# Fitting a minibinder to a charged protein surface

How does a small protein grip a surface rich in charged side chains? Such groups are well solvated, so a binder that covers them must make up for the water it displaces. The target here is a pyridoxamine 5'-phosphate oxidase N-terminal domain-containing protein from Candidatus Saccharibacteria, and the site is a largely acidic mix of helix, loop and strand.

Target sequence: MTHEQIAREVLSANTYMTLATVNTDGQPWGTPVHFAHDEQYVYWMSELTAQHSQNLAANDKLFVTVFDAGQSVSELAQRRCVYIQTRGEQVSGDDELAAREVFADKFGDEDNRRVSEWQYYRAKLGKIDETKSDEQRVYFNES

Starting minibinder, 64 residues: GKYRYYLFEVKVDKDEDADDFKAALEEIADLIREADPDAFVEVKKFELNGEEYVQLFVRIRRKR

Structure prediction before any mutation:
């Protein structure tokens, strides 16, 4: 499989990604969120008042991991992970509609994807770093 | 897809009251809910890049 095919499999097979953000003091903050993706972006929903949302409003640098979890001890060699060095942004308008459609395609029509105070966010996947990547770890970075 | 989506969004001028726009959109949302009880309709007020917005979102199931 190509690194692109591996990454798409990992992104499609997982419902959570972990956001790594930093506050104005440089303190890292890790937040698991439900996510969906298309060819260009990962998307999530959060309240504007959430710590990771406030972090991104002050410093949009973001690192994302998607870990292919659920392995037993006997399956440790099957572990795969996607790493994304990127920037996160709140979206509205047409970009919010795109996020909503991608979420609906992944999770269906359940209202638990929706809380009235949540906003939509996205982060660009960017390009695969073929020199860092292997069959277990695929790295994307901003370009 | 199974759904049609509609989104109407107003950027509120700094000398205007976003709550007045939100109330107006809530009246429209109520009319939509009455016309299609299965529709998902949401009105929200939010800030983006220092600007205030009010939004009406509608998701309705496509006819079979």
């Amino acid at each position: 499989m190509t690194h692109e095919q591996i990454a798409r499999e990992v992104l499609s097979a997982n419902t959570y990604m972990t956001l790594a953000t930093v506050n104005t003091d440089g303190q890292p903050w890790g937040t698991p969120v439900h996510f969906a993706h298309d060819e260009q972006y990962v998307y999530w929903m959060s309240e504007l008042t959430a710590q990771h949302s406030q972090n991104l409003a002050a410093n949009d640098k973001l690192f994302v991991t998607v870990f292919d979890a659920g392995q037993s001890v006997s399956e440790l060699a099957q572990r795969r992970c996607v790493y994304i060095q990127t920037r996160g942004e709140q979206v509205s308008g047409d970009d919010e509609l795109a996020a909503r459609e991608v979420f609906a395609d992944k999770f269906g029509d359940e209202d638990n994807r929706r809380v009235s105070e949540w906003q939509y966010y996205r982060a660009k996947l960017g390009k695969i770093d073929e020199t860092k990547s292997d069959e277990q770890r695929v790295y994307f970075n901003e370009s | 897809g199974k759904y049609r989506y509609y989104l109407f969004e107003v950027k509120v001028d700094k000398d205007e009251d976003a709550d007045d726009f939100k109330a107006a959109l809530e009246e429209i949302a109520d009319l939509i809910r009455e016309a299609d009880p299965d529709a998902f309709v949401e009105v929200k007020k939010f800030e983006l890049n220092g600007e205030e917005y009010v939004q009406l979102f509608v998701r309705i199931r496509r006819k079979r």

The structures and binding effects described here, however plausible, are computed rather than measured. Each round makes one or more replacements in the baseline, the best binder so far, and is judged against it.

## The binder's sheet and helix

In round 1, binder Phe57 on the third strand rests against target Leu97 and Arg100. What does Phe57His do to complex formation?

Complex formation is predicted to be strongly disfavoured, and the baseline stands. No reliable bound arrangement emerges. Histidine is smaller and more polar, and probably covers the leucine and the arginine's hydrocarbon stem less well.

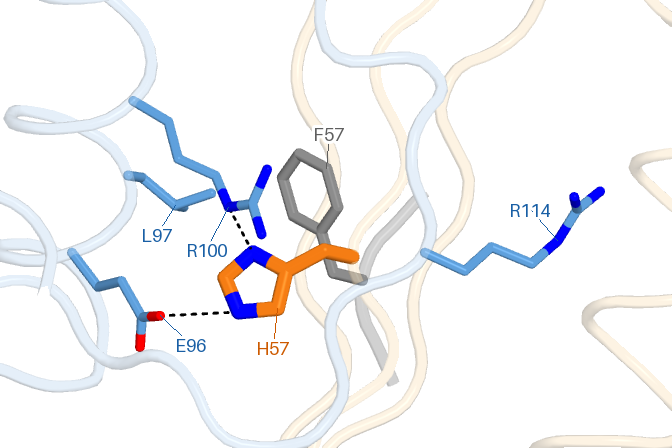
Phe57His near target Glu96, Leu97, Arg100 and Arg114, with the old side chain gray, the new one orange and target residues blue. Here and below, any dashes link polar atoms that lie close in one sampled model; some don't hold up in repeat predictions, and the text doesn't count them.

Round 2 concerns Glu27, in the binder's first helix, which has no lasting contact with the target. Weaker or stronger: the binder with Glu27Lys?

Neither, by prediction, so the replacement is not kept. Lysine also finds no partner, which may explain why reversing the charge matters so little, although binder Glu42 gains contact with target Ser116.

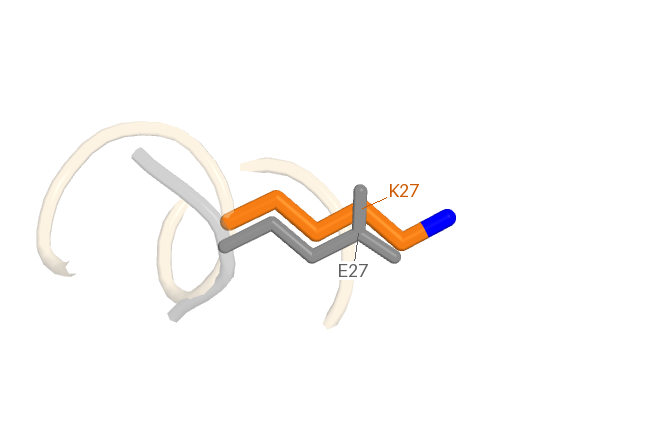
Glu27Lys, with no target residue close enough to draw.

Binder Glu9, on the first strand, hydrogen-bonds to target Ser92 and the Gly93 backbone, but lies near the like charge of target Glu96. Will the target be bound less tightly after Glu9Leu in round 3?

Yes, less tightly in the model, and glutamate stays. Leucine makes no persistent contact, and binder Glu42 now sits near target Glu96. The lost hydrogen bonds seem to outweigh any relief from repulsion at position 9.

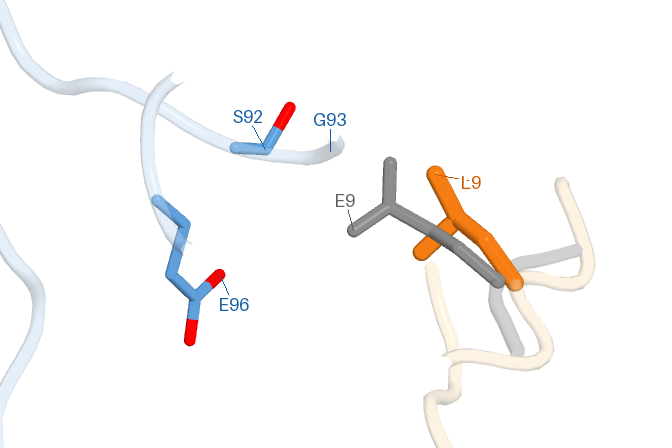
Glu9Leu beside target Ser92, Gly93 and Glu96.

## The target helix and the loop before it

In round 4, binder Tyr5 on the first strand touches target Glu101, while binder Glu42 on the second forms a salt bridge with target Arg100. Does Tyr5Phe + Glu42Asn improve recognition of the target?

No, predicted recognition worsens greatly, and both are dropped. The variant cannot be placed with confidence. Losing the salt bridge is a plausible cause, but this round cannot separate the replacements.

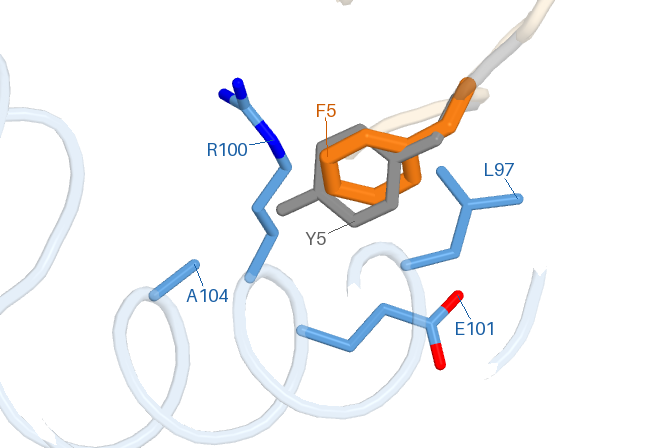
Tyr5Phe, overlaid on the baseline pose, with target Leu97, Arg100, Glu101 and Ala104.

Round 5 again alters binder Tyr5, against target Glu101, along with third-strand Gln55, which hydrogen-bonds to target Glu96. Would Tyr5Phe + Gln55Ser be a step backward?

Yes, modelled binding worsens sharply, with no dependable pose, and the baseline holds. Serine may be too short to reach target Glu96, though the missing tyrosine hydroxyl could also matter.

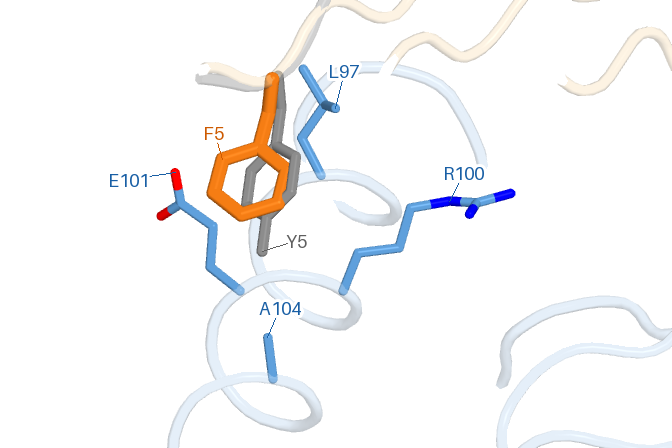
Tyr5Phe from this pair, superimposed on the baseline pose, near target Leu97, Arg100, Glu101 and Ala104.

Round 6 changes only binder Glu42, the salt-bridge partner of target Arg100. How does predicted affinity respond to Glu42Ala?

Predicted affinity falls steeply, so glutamate is retained. The binder's placement becomes uncertain. Neither alanine nor the earlier asparagine carries a charge, which suggests that the arginine needs a carboxylate opposite it.

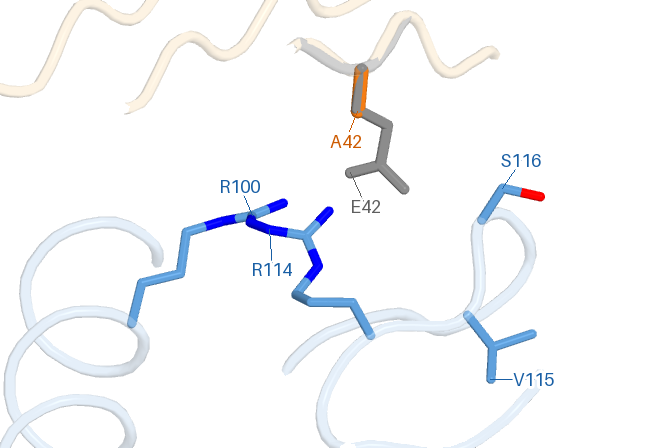
Glu42Ala, laid onto the baseline pose, with target Arg100, Arg114, Val115 and Ser116.

Round 7 returns to binder Glu9 and its hydrogen bonds to target Ser92 and Gly93. How does Glu9Ala affect complex formation?

It is predicted to be disfavoured, and alanine is discarded. No convincing pose is found. Both a small and a larger nonpolar residue have now fared worse, pointing to lost hydrogen bonding more than to size.

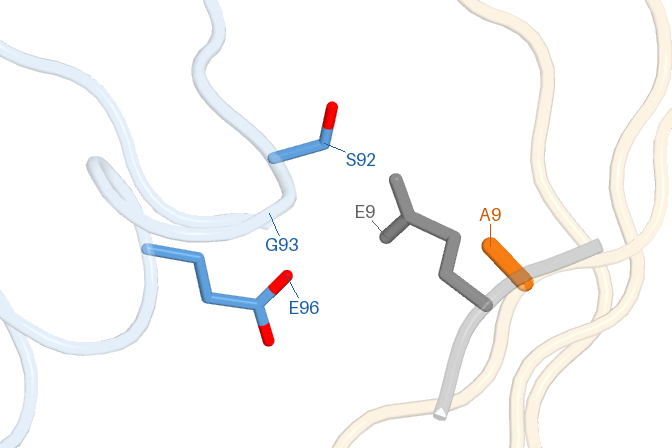
Glu9Ala next to target Ser92, Gly93 and Glu96.

Round 8 revisits binder Phe57, which lies over target Leu97 and Arg100. Is binding weaker or stronger with Phe57Gln?

Much weaker, as computed, and phenylalanine remains. As with histidine, the complex is poorly defined, so this patch appears to prefer a large nonpolar face to a polar group.

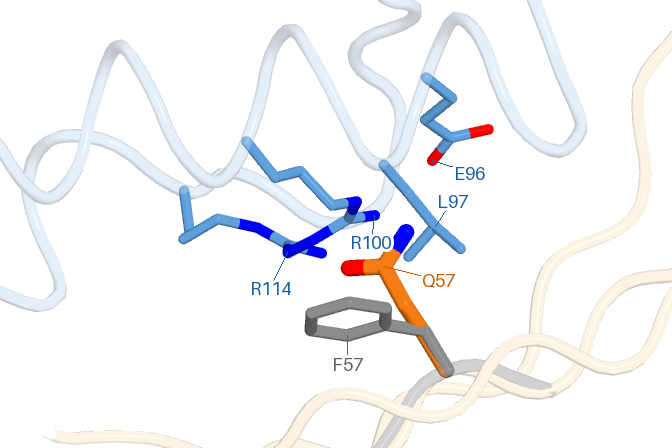
Phe57Gln, overlaid on the baseline pose, among target Glu96, Leu97, Arg100 and Arg114.

## The binder's N-terminus and first two strands

In round 9, the binder's terminal Gly1 has no regular partner, and its second-strand Glu47 hydrogen-bonds through the backbone to target Gln90. Does Gly1Ser + Glu47Leu confer improved recognition?

Yes, predicted recognition improves, and the pair enters the baseline. Binder Ser1 hydrogen-bonds to target Asp109, while Leu47 preserves the backbone bond. Binder Tyr3 gains a hydrogen bond to target Glu110, and binder Tyr5 and Glu9 settle against target Arg100 and Ser92, respectively. Either the added serine or the removal of a negative charge near an acidic target could help, but neither is tested alone.

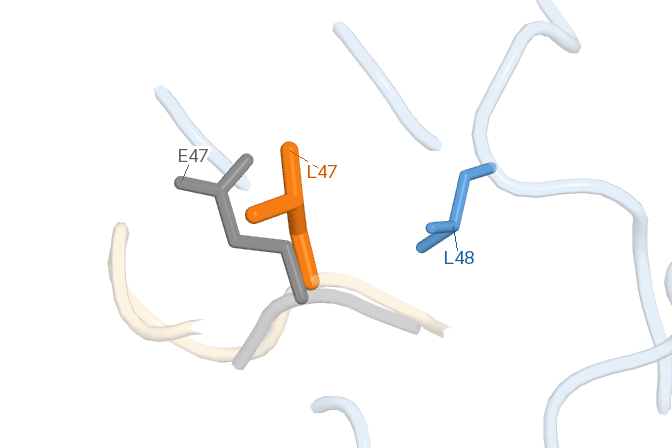
Glu47Leu with the target's Leu48.

Binder Arg4, on the first strand, does not consistently touch the target. Would Arg4Asp in round 10 be a step backward?

No, the prediction is more like standing still, and the baseline keeps arginine. Aspartate makes no stable contact either. Side chains alternate sides along a strand, so this one probably points away from the interface.

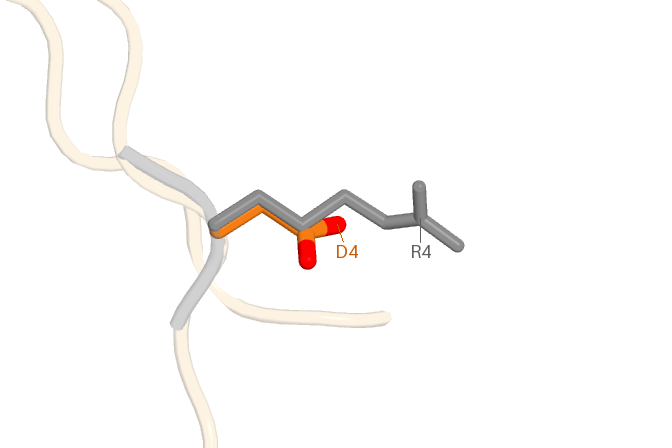
Arg4Asp, with no target residue near enough to show.

By round 11, binder Tyr5 lies against target Arg100 and Glu101 and hydrogen-bonds to target Asp109. What happens to predicted affinity with Tyr5Leu?

Predicted affinity rises, and leucine is carried forward. It gives up the hydrogen bond but nestles against target Leu97 as well as Arg100 and Glu101. Binder Ser1 now bonds to target Asp105, and binder Tyr3 meets target Ala104 and switches its hydrogen bond from target Glu110 to Asp109. Binder Arg59 loses its contacts with Asp109. The compact leucine may fit the helix better and let its neighbours resettle.

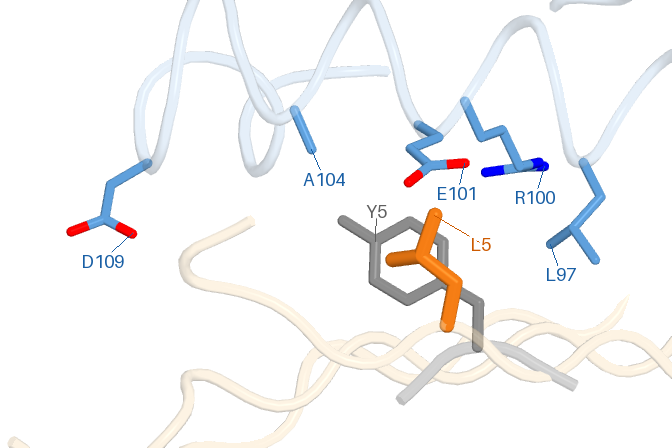
Tyr5Leu facing target Leu97, Arg100, Glu101, Ala104 and Asp109.

In round 12, binder Leu5 covers target Leu97, Arg100 and Glu101, and the binder's second-strand Leu48 touches target Gln90. What does Leu5Phe + Leu48Phe do to complex formation?

Complex formation is expected to be disfavoured, so both leucines stay. Binder Phe5 trades target Arg100 for Ala104, while binder Phe48 spreads across target Gln90, Val91 and Ser92. Binder Glu9 loses its hydrogen bond to that serine. Extra bulk may disturb useful contacts, though either ring could be responsible.

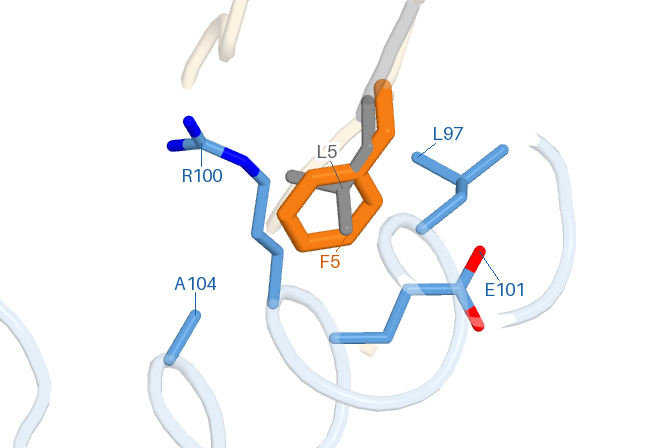
Leu5Phe alongside target Leu97, Arg100, Glu101 and Ala104.

## The binder's third strand and its neighbours

Round 13 isolates binder Gln55, the hydrogen-bond partner of target Glu96. Will the target be held less tightly after Gln55Ser?

Yes, far less tightly by prediction, and glutamine stays. No trustworthy pose remains, probably because serine cannot span the gap. This replacement could account for round 5 by itself, although the baseline has since changed.

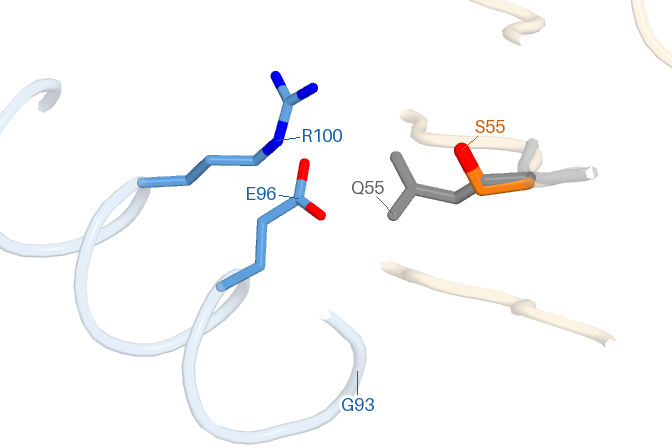
Gln55Ser, placed on the baseline pose, with target Gly93, Glu96 and Arg100.

In round 14, binder Phe46 on the second strand leans on target Ser92 and Gln119, and binder Arg59 on the third hydrogen-bonds to target Asn112. Does Phe46Asn + Arg59Glu improve recognition?

No, computed recognition is much worse, and neither is adopted. The bound geometry is unresolved. Lost aromatic packing, a new negative charge facing an acidic surface, or both could be the cause.

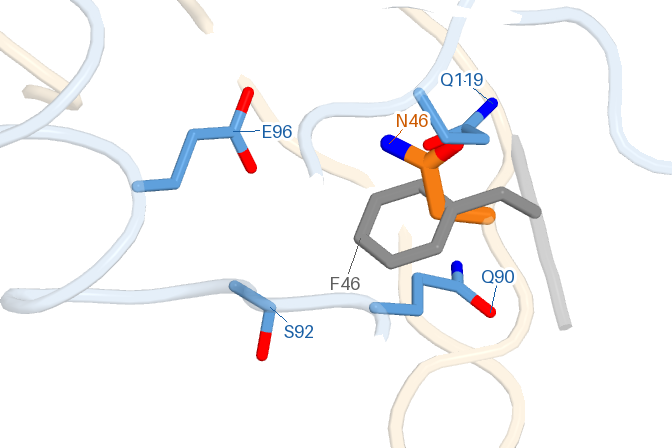
Phe46Asn, superimposed on the baseline pose, near target Gln90, Ser92, Glu96 and Gln119.

Binder Arg61, on the third strand, forms a salt bridge with target Asp109. Would Arg61Lys in round 15 set the binder back?

No, predicted binding stays about level, and the baseline is unchanged. Lysine keeps the charge but makes no sustained contact, suggesting that this particular bridge contributes little.

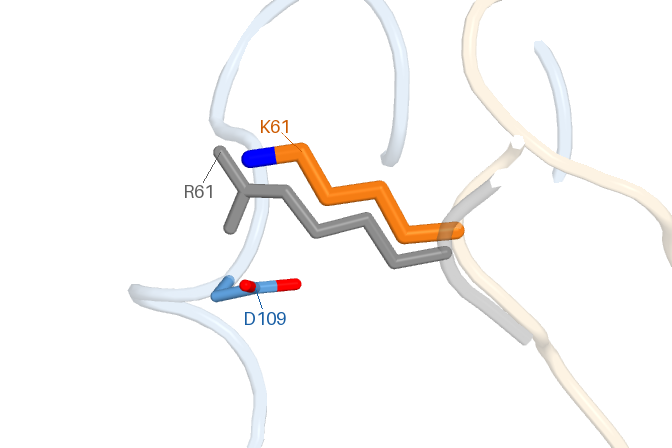
Arg61Lys with target Asp109.

In round 16, binder Gln55 hydrogen-bonds to target Glu96, and binder Arg61 pairs with target Asp109. How does predicted affinity change with Gln55Leu + Arg61Ala?

Predicted affinity falls sharply, with no credible pose, and the pair is rejected. Leucine cannot hydrogen-bond to the glutamate, and rounds 13 and 15 make position 55 the likelier cause. However, alanine removes a charge that lysine kept, so position 61 may contribute.

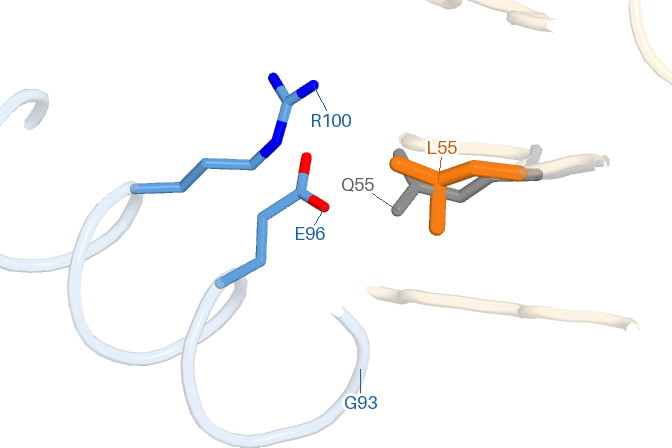
Gln55Leu, laid onto the baseline pose, beside target Gly93, Glu96 and Arg100.

## The whole interface

The best design is the one from round 11, carrying Gly1Ser + Tyr5Leu + Glu47Leu. It is predicted to bind far better than the starting design, and its interface is modelled with confidence.

Final sequence: SKYRLYLFEVKVDKDEDADDFKAALEEIADLIREADPDAFVEVKKFLLNGEEYVQLFVRIRRKR

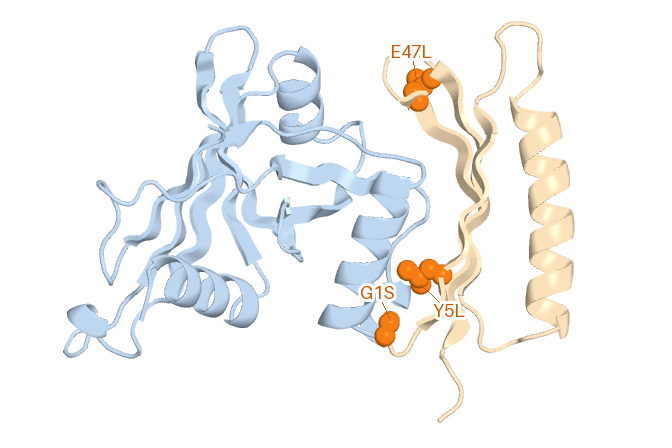
The final complex, with the target pale blue, the binder pale orange and side chains that differ from the start as orange spheres.

The predictions favour a sheet that lays nonpolar side chains over target Leu97 and its surroundings: leucine at binder position 5 and phenylalanine at 57, beside the unvaried Leu7. Around this patch they favour polar partners with enough reach, namely binder Glu42 for target Arg100, binder Gln55 for target Glu96, and binder Glu9 for target Ser92 and Gly93.

Binder Lys44 also pairs with target Glu96 but is never varied. Binder Ser1, Phe46, Leu47 and Leu48 have support only from paired replacements, while the changes tried at 4, 27 and 61 make little difference. The predictions argue against polar residues at 57, uncharged ones at 42, nonpolar ones at 9, a shortened side chain at 55, and enlarging 5 and 48 together.